Fitting a nanobody to a Cx9C domain

A histidine, able both to hydrogen bond and to lie against other rings, stands among leucines and phenylalanines on a helical surface of the target, the IMS import disulfide relay-system CHCH-CHCH-like Cx9C domain-containing protein from Saccharomycetales. All structures and binding outcomes here are computed estimates, plausible but unmeasured.

Target: MDQTKPGFLDQFLLEDISRHCPHQFLSFHQCMTLPQPDPNQCFQQQVDLTKCIKTSVPSFAKIQNECFGKMQAYEACLKMNKSNTKSCSHELQNLRNCAFGTIDK

Starting nanobody: DVQLVESGGGLVQAGGSLRLSCAASGFTYSYIIMYWGRQAPGKGREWVSGIILGTGATAYASSVKGRFTISRDNAKNTLYLQMNNLKPEDTALYYCARTEYDYDFNPFTGTTHWGQGTQVTVSS

Numbering is sequential along each chain, with no antibody scheme. All edits are to the binder, whose binding loops are CDR1, CDR2 and CDR3.

Is the Y31->S/Y101->W variant a better binder than the starting design?

Result: No, they are predicted to be on par. In CDR3, tryptophan keeps the tyrosine's contacts with target L14 and F25 and adds the histidine, H29. Position 31 only grazes target Q11 either way. Losses elsewhere may offset the gain, and the starting design stays.

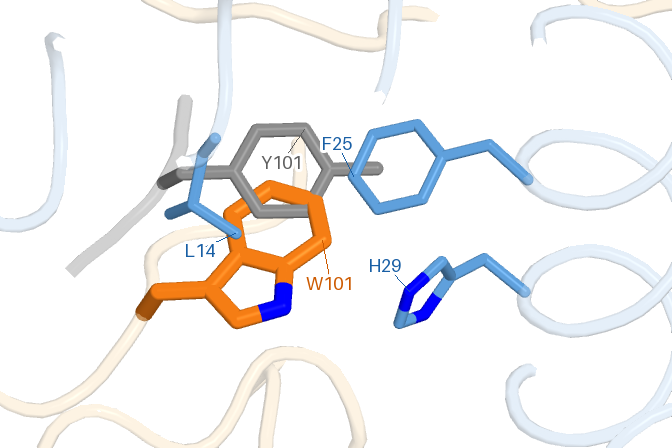
Y101->W, with the old side chain gray, the new one orange, and target L14, F25 and H29 blue. In every panel, a dashed line is a polar contact in that particular model; the text follows the consensus of the predictions, so the two can differ.

Would I52->D cost the binder some grip?

Result: Yes, its grip is expected to loosen. This CDR2 isoleucine rests against target S18, P22 and L26, a largely nonpolar patch where burying a charge is probably costly. The variant cannot be placed reliably on the target.

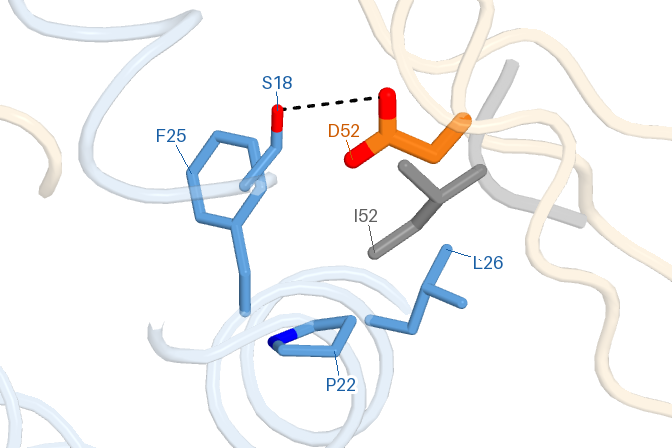
I52->D beside target S18, P22, F25 and L26.

How does I52->W affect binding?

Result: Negatively, the prediction suggests, and again the binding position is uncertain. Tryptophan is hydrophobic but may be too bulky beside target P22 and L26, so size seems to matter here along with polarity.

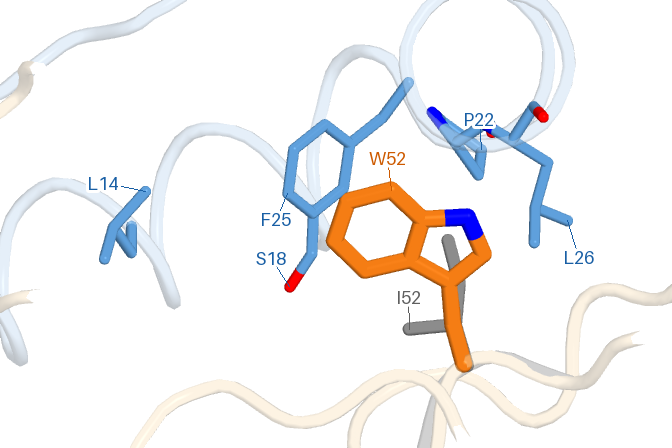
I52->W overlaid on the earlier pose, with target L14, S18, P22, F25 and L26.

Does Y35->N make a better binder?

Result: No, it is modelled as a poorer one. The tyrosine lies against target H29, and a short, polar asparagine probably cannot replace that ring. No dependable pose emerges to confirm this.

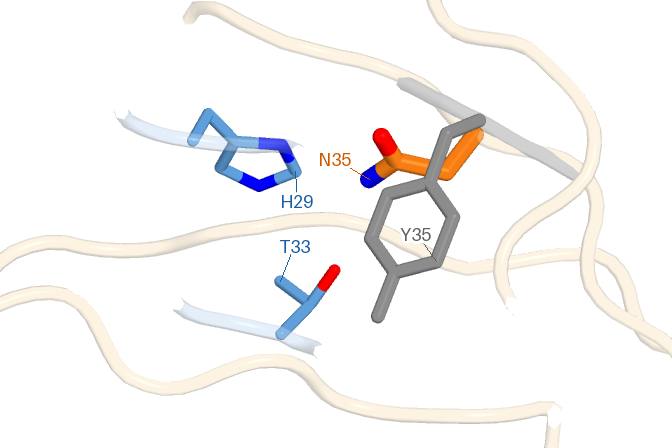
Y35->N overlaid on the earlier pose, with target H29 and T33.

Would the I32->L variant lose hold of the target?

Result: Its predicted hold does weaken. In CDR1, the isoleucine fits against target L14, E15 and F25. Leucine has the same size but branches differently, which points to shape, although the variant's placement is too doubtful to tell.

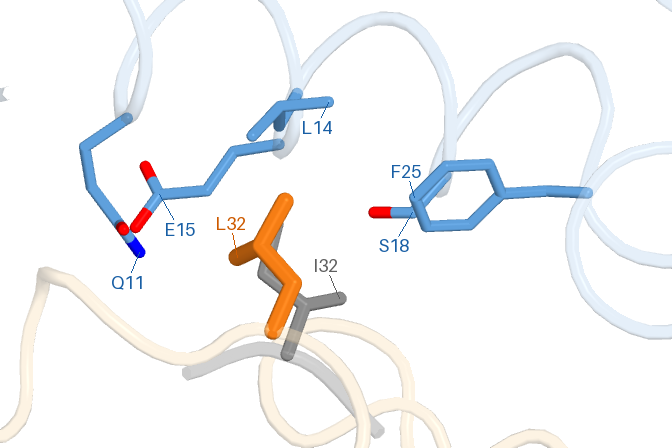
I32->L among target Q11, L14, E15, S18 and F25.

What is the impact of Y29->S/Y103->F?

Result: Negligible, as computed. Binder position 29 hydrogen bonds to target Q11 through the backbone, and serine preserves that bond. Position 103 gives up target G7 and a backbone hydrogen bond to R96, keeps D10 and gains L13, apparently an even trade.

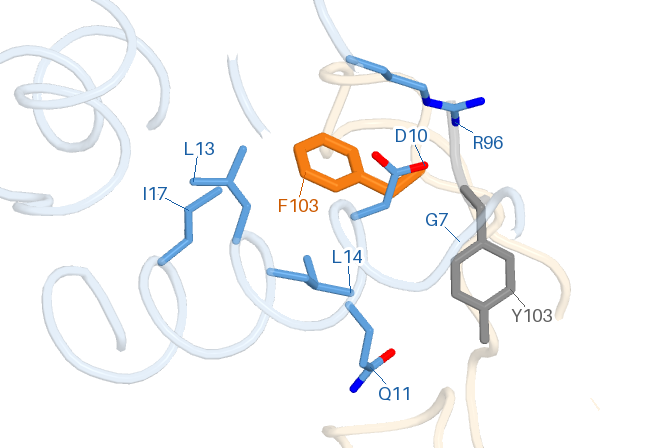
Y103->F with target residues including G7, D10, L13 and R96.

Is I33->L/Y103->N an improvement on the starting design?

Result: No, the two are predicted to be level. Leucine keeps target H29 but loses F25 and L26, while asparagine only brushes target D10 and Y74. Binder I52 picks up target F25, which may partly compensate.

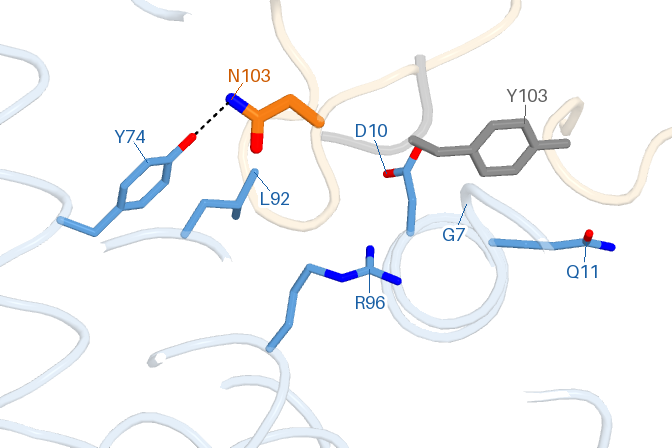
Y103->N with target residues including D10, Y74 and R96.

Would T112->I loosen the binder's grip?

Result: No, its modelled grip tightens greatly. The CDR3 threonine has no lasting contact, whereas isoleucine settles against target T33. Binder Y101 now lies against target H29 and takes over the hydrogen bond to it from binder T99, and binder F105 reaches target A99. The added nonpolar surface may help seat the whole loop. This becomes the best design so far.

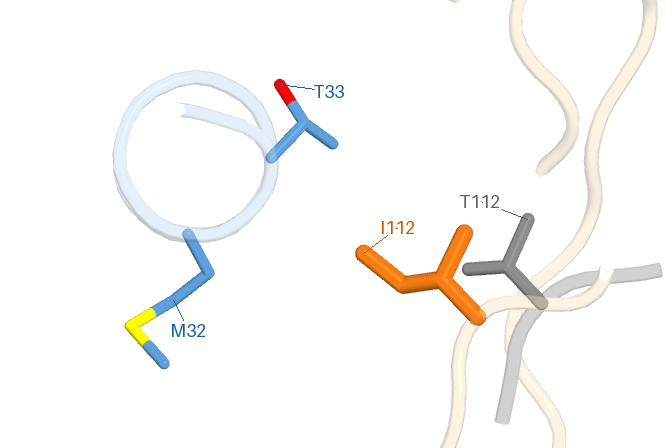
T112->I beside target M32 and T33.

What does adding S30->G/D102->E do to binding?

Result: The predicted effect is strongly negative. Glycine loses a faint contact with target E15, and glutamate edges up to target D10, where the aspartate had no stable partner. A floppier CDR1 or charge repulsion could contribute, but such small contact changes hardly explain the loss. Neither edit is kept.

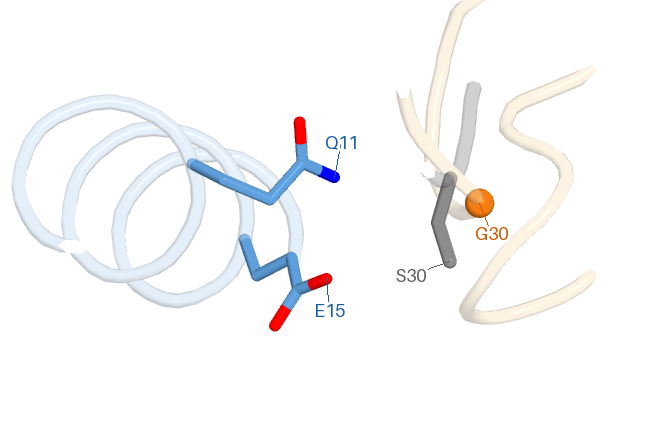
S30->G near target Q11 and E15.

Does P107->I/I112->F bind better than the best design so far?

Result: Yes, it is predicted to. Position 107 loses target I17, and phenylalanine only skims target M32 and T33, so direct contacts do not explain the gain. The interface seems to resettle: binder W47 gains a hydrogen bond to target H29, and binder Y101 trades target L14 for F28. Neither edit can be credited alone, and both are carried forward.

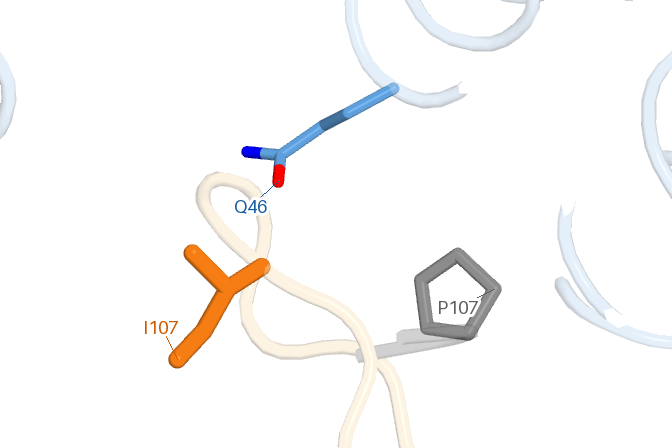
P107->I near target Q46, with the old binder overlaid on the new pose.

Would T55->D/I107->L weaken this design's hold?

Result: Yes, a much weaker hold is expected. Aspartate might pair with target R19 but scarcely reaches it, and leucine only grazes target Q46. Although binder F112 closes on target M32 and T33, binder W47 loses its hydrogen bond to target H29 and binder Y31 leaves target Q11. Either edit could be responsible.

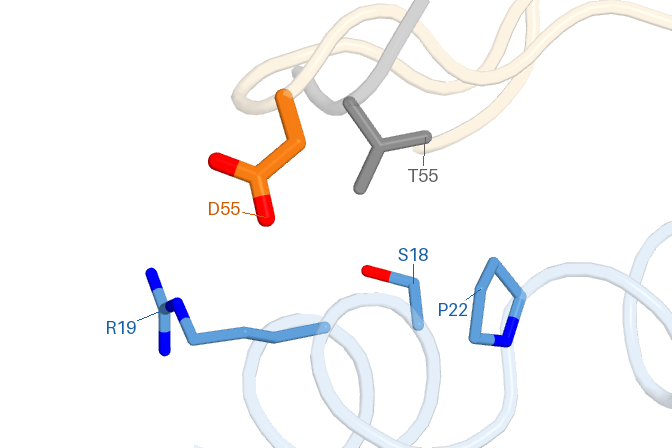
T55->D beside target S18, R19 and P22.

How does Y31->L/Y101->T bear on binding?

Result: Unfavorably, by prediction. Binder Y31 now covers target Q11, L14 and E15, and leucine holds none of them. Threonine at 101 keeps the hydrogen bond to target H29 but exchanges packing against F25, F28 and H29 for L14. Binder W47 also loses its hydrogen bond. Missing aromatic surface at either position is a plausible cause.

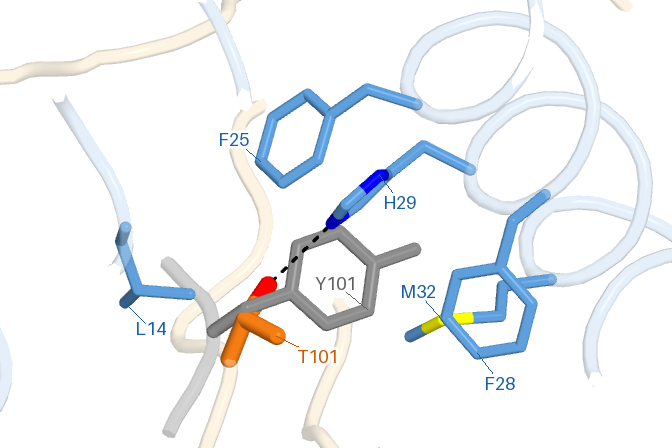
Y101->T with target L14, F25, F28, H29 and M32.

Does S30->G alone give a better binder?

Result: No, the computed binding is poorer. Glycine gains a backbone hydrogen bond to target Q11, but its neighbor Y31 comes away from target Q11, L14 and E15. Serine itself hardly meets the target, so it may serve to keep CDR1 in shape.

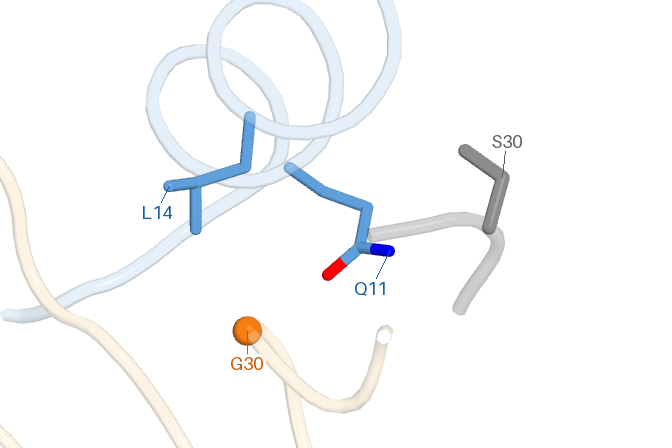
S30->G near target Q11 and L14, with the old binder overlaid on the new pose.

Would the D102->I/F112->H variant lose grip?

Result: No, its predicted grip is about the same. Isoleucine removes a negative charge near target D10 and meets P6, while histidine loses the light contact with target M32 and T33. The effects may cancel or both be small, and the edits are not kept.

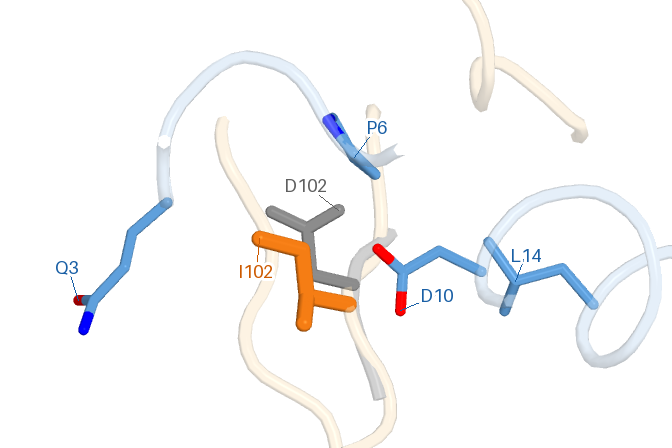
D102->I with target Q3, P6, D10 and L14.

What is the effect of Y103->F on its own?

Result: Strongly negative, as modelled. The tyrosine now rests on target I17, whereas phenylalanine moves to L13 and F60. Binder N106 loses target Y74, and binder Y31 loses target L14. Without its hydroxyl, the ring may favor a more nonpolar spot and displace the loops. The same edit is tolerated alongside Y29->S in the starting design, so its cost probably depends on the surrounding pose.

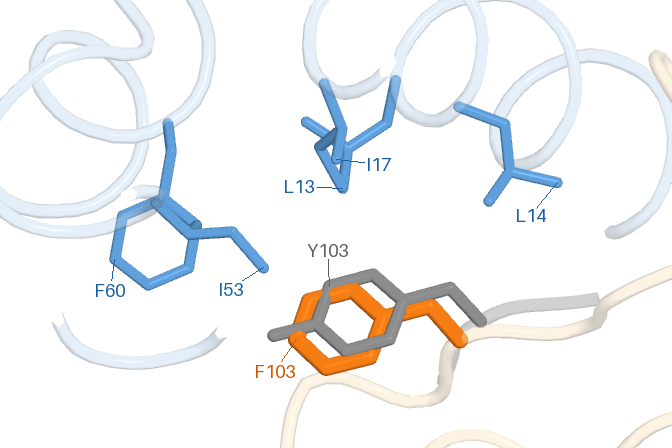
Y103->F among target L13, L14, I17, I53 and F60.

Is S30->D/Y31->P better than the best design so far?

Result: No, it is expected to bind less well. Aspartate makes a backbone hydrogen bond to target Q11, but proline keeps none of the tyrosine's contacts with target Q11, L14 and E15. Binder I33 also loses target L26, and binder W47 its bond to target H29. The missing ring or a reshaped loop could be the cause.

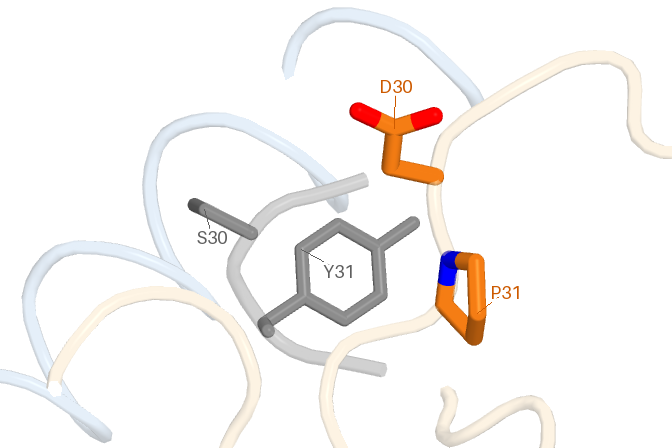
S30->D/Y31->P, with the old binder overlaid on the new pose.

The best design overall carries P107->I/T112->F relative to the start and is predicted to bind far better, with a confidently modelled interface: DVQLVESGGGLVQAGGSLRLSCAASGFTYSYIIMYWGRQAPGKGREWVSGIILGTGATAYASSVKGRFTISRDNAKNTLYLQMNNLKPEDTALYYCARTEYDYDFNIFTGTFHWGQGTQVTVSS

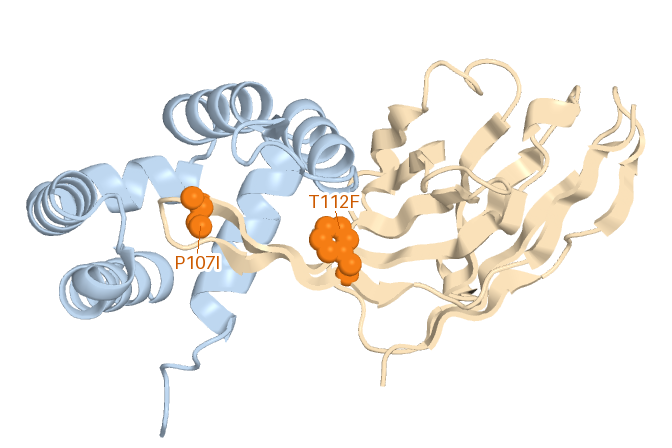
The final complex, with the target pale blue, the binder pale orange and the changed side chains as orange spheres.

The predictions favor a binder that surrounds target H29 with rings and hydrogen bonding partners, here Y35, W47 and Y101. They also favor aromatic side chains along the target's hydrophobic surface: binder F105 meets target L13, F60, I63, Y74 and L95, and binder F108 meets target L14, I17, F25, F28, L49 and I53, though no variant tests either. Binder position 52 suits a medium-sized nonpolar residue, position 112 gains from isoleucine over threonine and appears to accept rings, and the final pose favors serine at 30 and tyrosines at 31 and 103.

They disfavor aspartate or tryptophan at binder position 52, asparagine at 35, leucine at 32 and glycine at 30. They also caution against assuming that an edit tolerated in one pose stays harmless once the loops shift.